The binder covers a mixed surface on a Clp protease N-terminal domain-containing protein from Gammaproteobacteria. A helix presenting tryptophan, leucine and glutamine side chains runs through the site, flanked by loops and an arginine-bearing N-terminus. All structures and binding effects here come from computation, and none has been measured.

Target sequence: MLRRLNPYCARAMEGAASLCQTRAHAEILPEHWLLKLLEQGEGDLTVLARRYEWDMDAIWQDLLNFLEKLPRSVRSRPQLSDSTQTLMQDAWLRASLAGEEQIRSIHLLMALVDRQSLVRCDGLWPLLTLGVS

Starting design, a 94-residue minibinder: SNAQKRQSIAELQAVIAELERKIAELERELAELKASSSGDPEEIRRIEKKIKLYKRNIKEFKKFIAILESMIDNPNYPDSLTPFFFLDDDDDDN

The two are predicted to dock like this:
Amino acid sequence: MLRRLNPYCARAMEGAASLCQTRAHAEILPEHWLLKLLEQGEGDLTVLARRYEWDMDAIWQDLLNFLEKLPRSVRSRPQLSDSTQTLMQDAWLRASLAGEEQIRSIHLLMALVDRQSLVRCDGLWPLLTLGVS
Amino acid sequence: SNAQKRQSIAELQAVIAELERKIAELERELAELKASSSGDPEEIRRIEKKIKLYKRNIKEFKKFIAILESMIDNPNYPDSLTPFFFLDDDDDDN
Repeated sequence: MLRRLNPYCARAMEGAASLCQTRAHAEILPEHWLLKLLEQGEGDLTVLARRYEWDMDAIWQDLLNFLEKLPRSVRSRPQLSDSTQTLMQDAWLRASLAGEEQIRSIHLLMALVDRQSLVRCDGLWPLLTLGVS
Repeated sequence: SNAQKRQSIAELQAVIAELERKIAELERELAELKASSSGDPEEIRRIEKKIKLYKRNIKEFKKFIAILESMIDNPNYPDSLTPFFFLDDDDDDN
């Protein structure tokens, strides 16, 4: 499954897993993955951020604040949250229907626009409202 | 939850059916190109590659459905999908 991600999404997921382990978070949330995707400064999300003039510093800070409030686990190995698994599955289906070999961050974004309850961080609203316009 | 797993299975089955329809359409197009003396070999190769991609995706979706069904049918089955999402194909050996 991980190899179905394009390089940007795959590196971001590996970074999200590492972040969870460092912070002792029990589950890898979509917010961990999005933080790492935005950190890279490249790809589909960067193009959209520029086009729609998203306040990336505000989004980034809201994600960091959200993740800081998560409970710490005494267990050492993070698991994918149900929301992250659903996000990956939906993006995989979208890429497959489009005839694409790899999942791109645009497929992740489209899945989030259609399933906004997958994320809990309120600061993500610029990403979630894109499909409305 | 088992309701969420059943919903996922239904979505996967619907996508498999759509991919099967796309394959059938491409196979008809491929047969016409191969029967024509003017068939473009590069277009034939592109269609063959797309059919192979769709078939691979169907195979992988069927594996995932089987895992979800096992989790529903066996309450002692491990509850985490993390290994499935991080593992490569079962075909990788050596």

The binder's first two helices lie against the target's W92, L93 and L97. Its short third helix meets the target's L80 and N-terminus, and its acidic tail reaches the target's R3. Each round makes substitutions in the current lead, initially this starting design, and is compared with that lead.

## Round 1: position 81

What does L81→F do in the binder's third helix?

Prediction: The variant binds more weakly. Leucine rests against the target's Q85, while phenylalanine finds no steady partner. The binder shifts, and its F64 leaves the target's Q89 and W92, suggesting that the ring fits poorly.

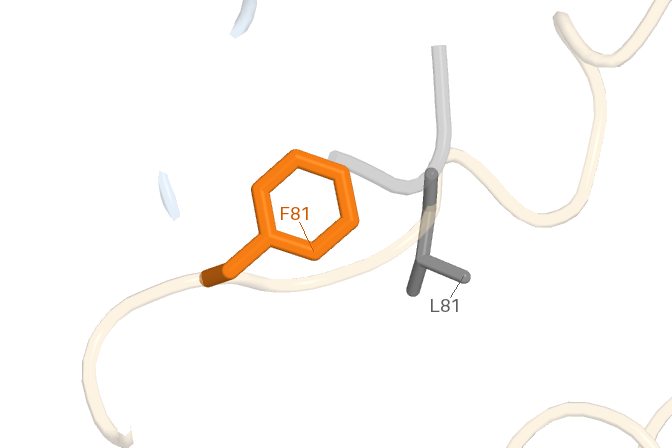
L81→F with the old binder overlaid on the new pose: old side chain gray, new orange, and no target residues (blue in other close-ups) near enough to draw. The close-ups each come from a single predicted structure, whose polar contacts are dashed; the text follows the consensus of the predictions, so the two can differ.

## Round 2: position 85

How does F85→L fare, further along that helix?

Prediction: It is expected to hurt. The phenylalanine nestles among the target's M1, L80, Q85 and M88, and its backbone hydrogen-bonds to the target's L2. Leucine touches only L2 and L80 and loses that bond, probably because it fills less of the space.

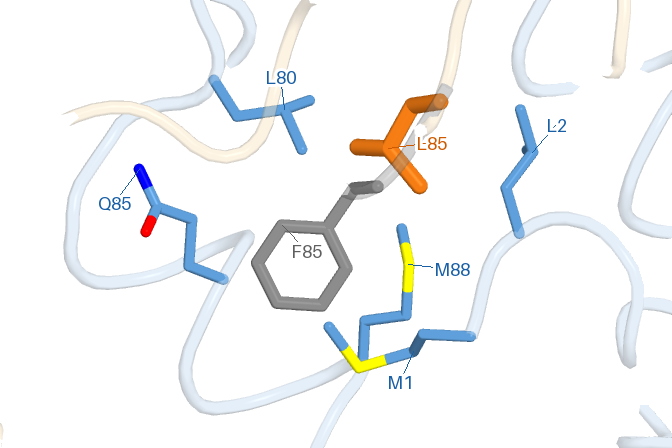
F85→L beside the target's M1, L2, L80, Q85 and M88.

## Round 3: positions 82 and 86

What happens when T82→Q joins F86→Y?

Prediction: This is a poorer predicted binder. Glutamine keeps threonine's hydrogen bond to the target's L80 backbone but drops the one to Q79. Tyrosine leaves the target's M13, I28 and L80 for L2. Its hydroxyl may suit that greasy patch badly, though either substitution could be responsible.

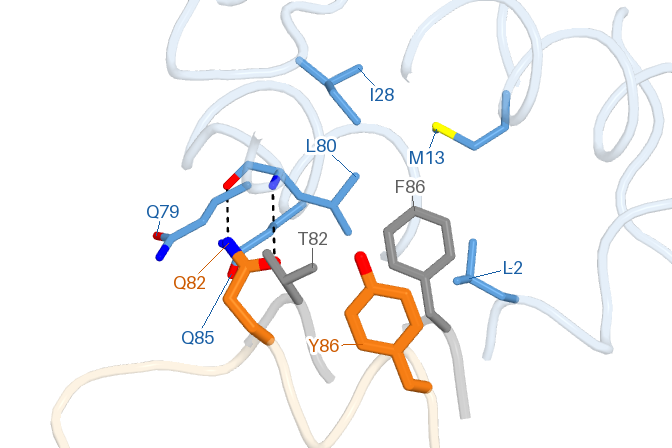
T82→Q and F86→Y with the target's L2, M13, I28, Q79 and L80.

## Round 4: positions 61 and 86

What about F61→M with F86→L?

Prediction: The pair binds more tightly and becomes the current lead. In the second helix, methionine retains the target's W92 and L93 but releases S96. Leucine retains the target's M13 and L80 but releases I28. The binder's N57 also gains a hydrogen bond to the target's R4. Slimmer hydrophobic side chains may settle more easily here, but their contributions cannot be separated.

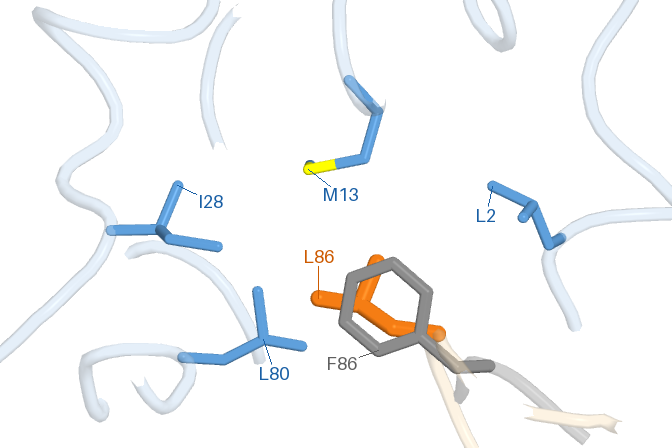
F86→L near the target's L2, M13, I28 and L80.

## Round 5: position 57

How does N57→D affect the second helix?

Prediction: It is expected to help, and is carried forward. Aspartate has nearly asparagine's shape but adds a negative charge. The hydrogen bond to the target's R4 becomes a salt bridge, and a hydrogen bond forms to the target's S96. These gains seem to outweigh the binder's E60 losing its own bridge to R4.

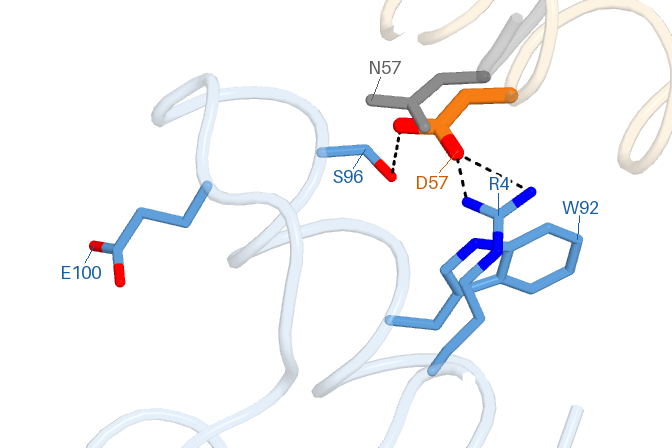
N57→D among the target's R4, W92, S96 and E100.

## Round 6: positions 50 and 64

What comes of K50→L together with F64→L?

Prediction: The result is a better predicted binder and the new lead. L50 sits against the target's G99, which lysine only grazed, while L64 largely gives up phenylalanine's contact with the target's Q89 and W92. The binder's L12 now reaches Q89, and its K49 pairs with the target's E101. Glycine leaves room for close packing, which may suit leucine, but neither substitution is tested alone.

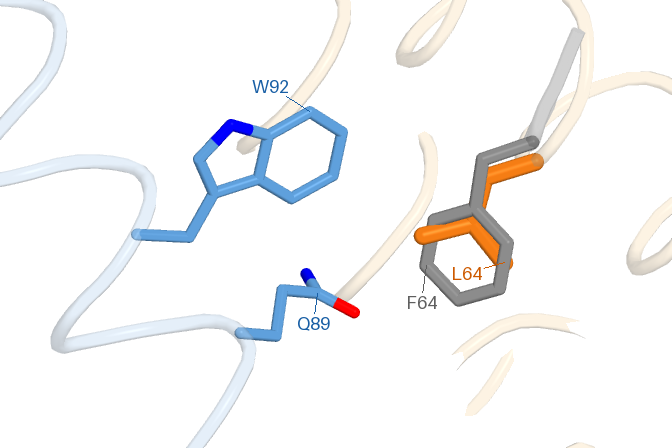
F64→L beside the target's Q89 and W92.

## Round 7: position 87

Does L87→H matter at the start of the binder's tail?

Prediction: Binding is about unchanged, and the lead stays. Leucine only brushes the target's M1 and R77, and histidine only brushes M1 and L2, so little seems to be at stake.

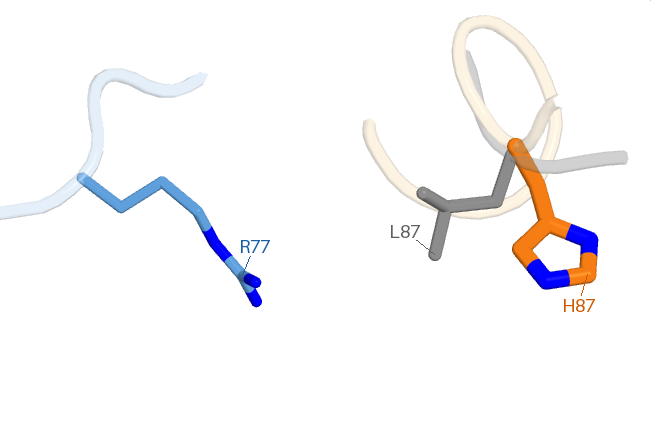
L87→H near the target's R77.

## Round 8: positions 60 and 82

What do two asparagines, E60→N and T82→N, bring?

Prediction: Together they are predicted to be harmful. N60 still touches the target's W92, but N82 loses threonine's contact with the target's Q79 and its hydrogen bond to the L80 backbone. The binder's F84 and F85 also lose some packing. A loosened third helix is a plausible cause, though removing the charge at position 60 may contribute.

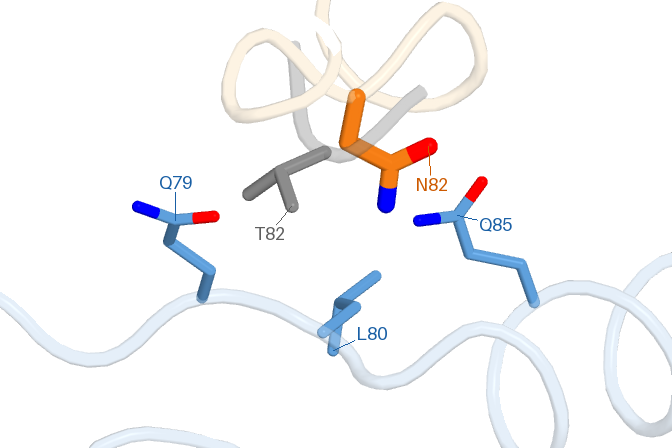
T82→N with the target's Q79, L80 and Q85.

## Round 9: positions 49 and 88

What follows from K49→R and D88→E, which both conserve charge?

Prediction: The pair is harmless but no improvement, so it is set aside. The binder's K49 bridges to the target's E101, and its D88 to the target's R3. Neither replacement holds a steady contact, which suggests these particular salt bridges add little.

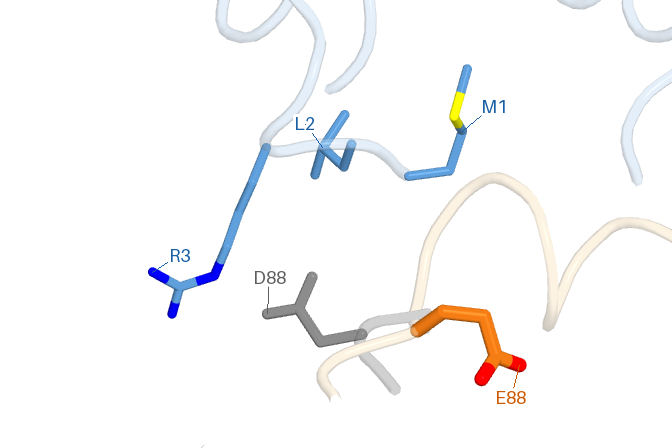
D88→E near the target's M1, L2 and R3.

## Round 10: position 88

And D88→E by itself?

Prediction: It binds about as well as the lead, which is kept. The longer glutamate only skims the target's R3, while the binder's S80 and T82 gain hydrogen bonds to the target's Q79. These may offset the lost bridge, or it may simply be dispensable.

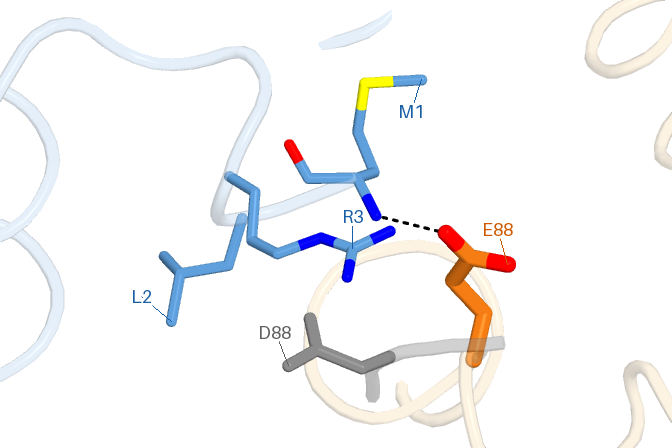
D88→E alone, beside the target's M1, L2 and R3.

## Round 11: position 81

How does the smaller, polar side chain of L81→T perform?

Prediction: Binding is expected to weaken. Both the packing and a backbone hydrogen bond with the target's Q85 disappear, and the binder's T82 lets go of the target's Q79 and L80. With phenylalanine also faring worse, leucine's size and shape appear to help seat this helix.

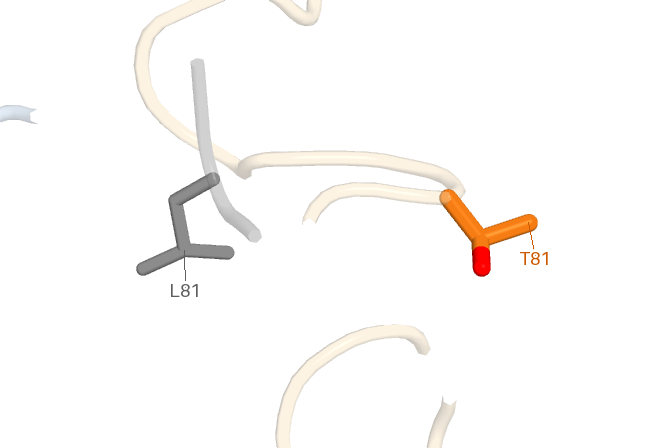
L81→T with the old binder overlaid on the new pose and no target residue near enough to draw.

## Round 12: positions 18 and 91

What is the effect of E18→W plus D91→H?

Prediction: The variant binds far more weakly. In the lead, the first helix's E18 leans on the target's L97, and the tail's D91 forms a salt bridge with the target's R3. Added bulk or lost charge could matter, but the variant cannot be placed reliably on the target, so contacts cannot settle it.

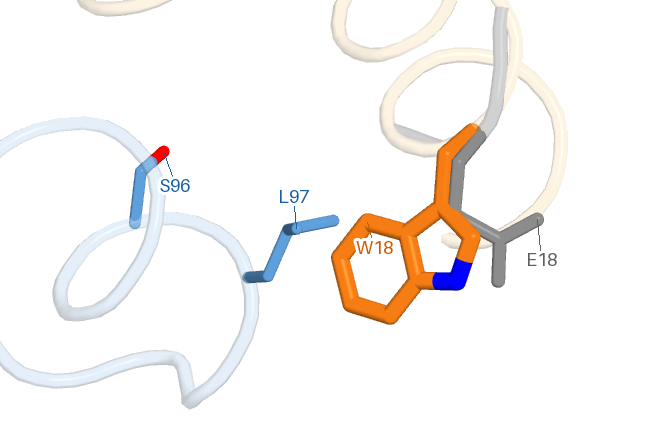
E18→W overlaid on the lead's pose, near the target's S96 and L97.

## Round 13: positions 85 and 88

Where does F85→T with D88→L leave the design?

Prediction: It is a poorer predicted binder. Threonine keeps none of phenylalanine's contacts around the target's M1, L80 and M88, and L88 trades the bridge to the target's R3 for contact with L2. Given round 2, losing the ring is the likelier cause, although both may count.

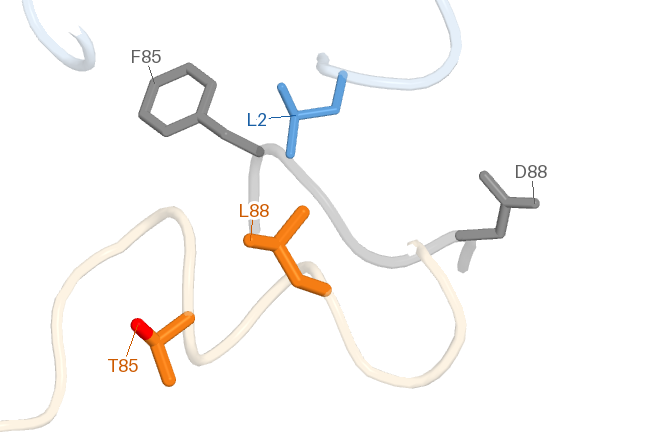
F85→T and D88→L by the target's L2, with the old binder overlaid on the new pose.

## Round 14: position 89

Does lengthening a tail residue with D89→E change anything?

Prediction: The effect is neutral, and it is not adopted. By now the binder's D89 has no steady partner, and glutamate only grazes the target's R3. Either acid seems peripheral.

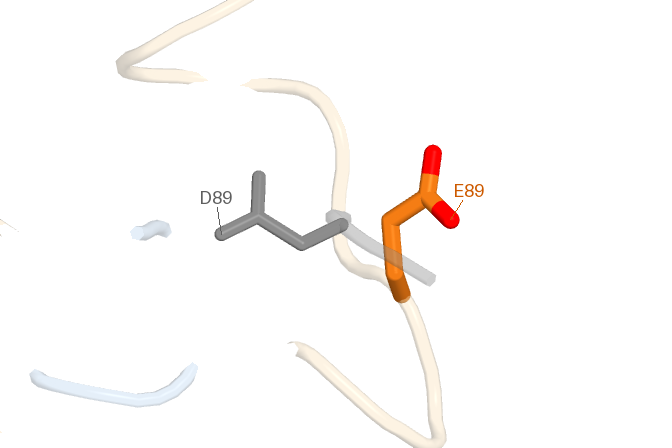
D89→E, with no target residue near enough to draw.

## Round 15: positions 19 and 88

How do L19→S and D88→A play out?

Prediction: They are expected to hurt badly, leaving no trustworthy model of the complex. Serine removes a hydrophobic partner for the target's L97, and alanine removes a charge facing its R3. Because that bridge was lost harmlessly earlier, suspicion falls on position 19, but it is not tested alone.

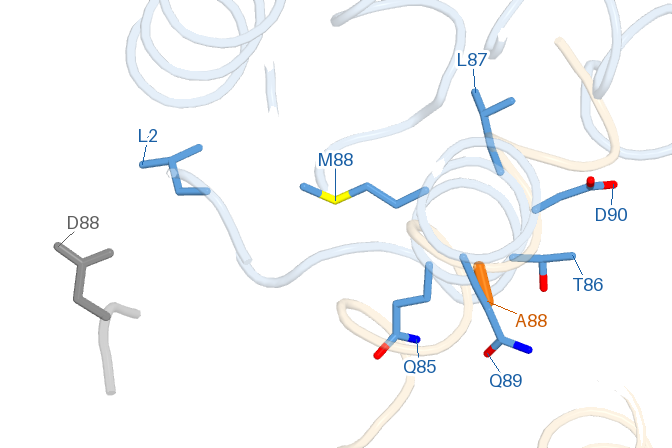
D88→A overlaid on the lead's pose, with the target's L2, Q85, M88 and Q89.

## Round 16: positions 49 and 54

What about K49→M alongside Y54→F?

Prediction: This variant binds much more weakly, and its placement is uncertain. Methionine cannot form lysine's bridge to the target's E101, and phenylalanine lacks the hydroxyl of the tyrosine lying against the target's G99. Round 9 lost that bridge without harm but kept the charge. Either charge or hydroxyl could matter, and the known contacts do not explain so large a drop.

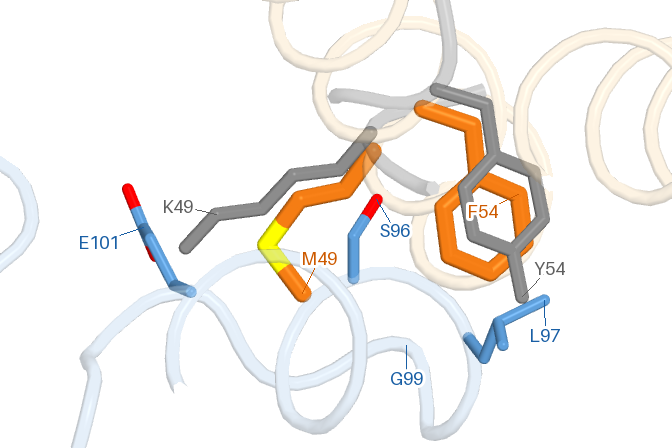
K49→M and Y54→F overlaid on the lead's pose, with the target's S96, L97, G99 and E101.

## Round 17: position 11

What does neutralizing a first-helix charge with E11→Q do?

Prediction: It is harmless, and the lead is retained. Glutamate's salt bridge to the target's R115 gives way to glutamine resting on the target's L93, apparently an even trade.

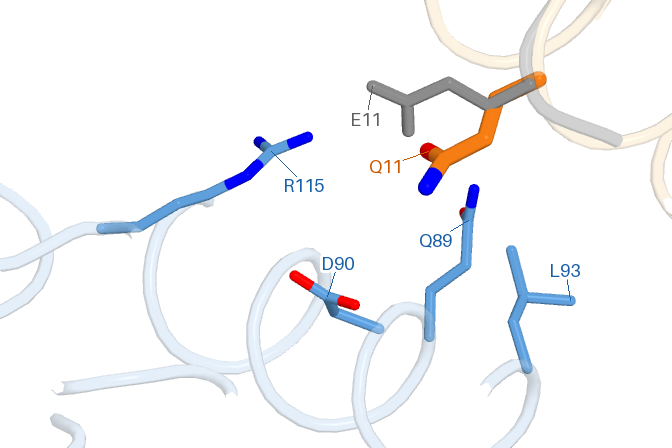
E11→Q among the target's Q89, D90, L93 and R115.

## Round 18: position 8

How does S8→Q fare, one turn away?

Prediction: Binding stays about level, so serine remains. Glutamine preserves the hydrogen bond to the target's Q89 and adds packing there, while the binder's D57 gains a hydrogen bond to the target's W92. The extra contacts bring no clear predicted benefit.

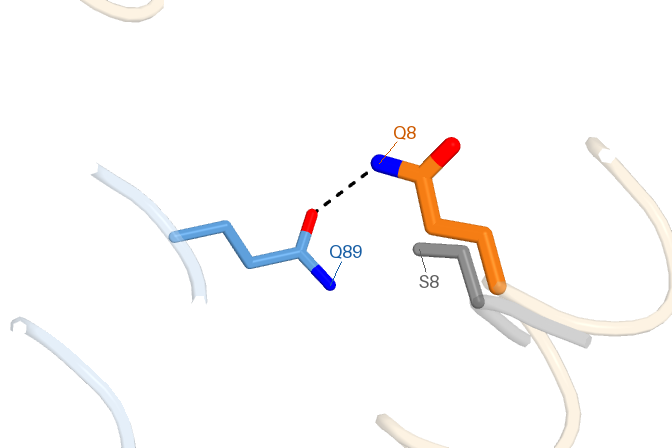
S8→Q beside the target's Q89.

## The resulting design

The best design is the lead from round 6, carrying K50→L, N57→D, F61→M, F64→L and F86→L. It is predicted to bind far more tightly than the starting design, with a confidently modelled interface.

Final sequence: SNAQKRQSIAELQAVIAELERKIAELERELAELKASSSGDPEEIRRIEKLIKLYKRDIKEMKKLIAILESMIDNPNYPDSLTPFFLLDDDDDDN

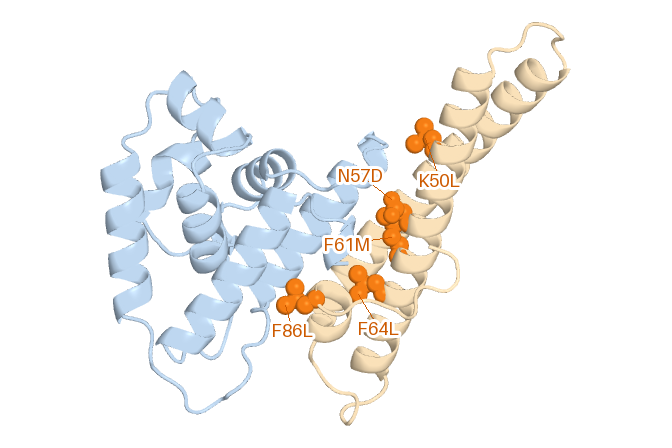
The final complex, with the target pale blue, the binder pale orange and the changed side chains as orange spheres.

## What this target wants

The predictions favor a well-seated third helix in the binder: L81 against the target's Q85, and an aromatic F85 among the target's M1, L80 and M88. Both replacements tried at each position fare worse. T82, bonded to the target's L80 backbone, also looks worth keeping, though it is only changed in pairs.

The clearest predicted gain from one substitution is aspartate at binder position 57, serving the target's R4 and S96. Medium-sized hydrophobic side chains are favored too, on evidence from paired changes: M61 against the target's W92 and L93, L86 against its M13 and L80, and L50 against its G99, accompanied by L64.

The predictions argue against disturbing the binder's E18, L19 and Y54, which cover the target's L97 and G99. All three largest losses involve one of them, though always with a charge removed elsewhere. The tested swaps at binder positions 8, 11, 87 and 89, and glutamate at 88, are tolerated but offer no expected gain.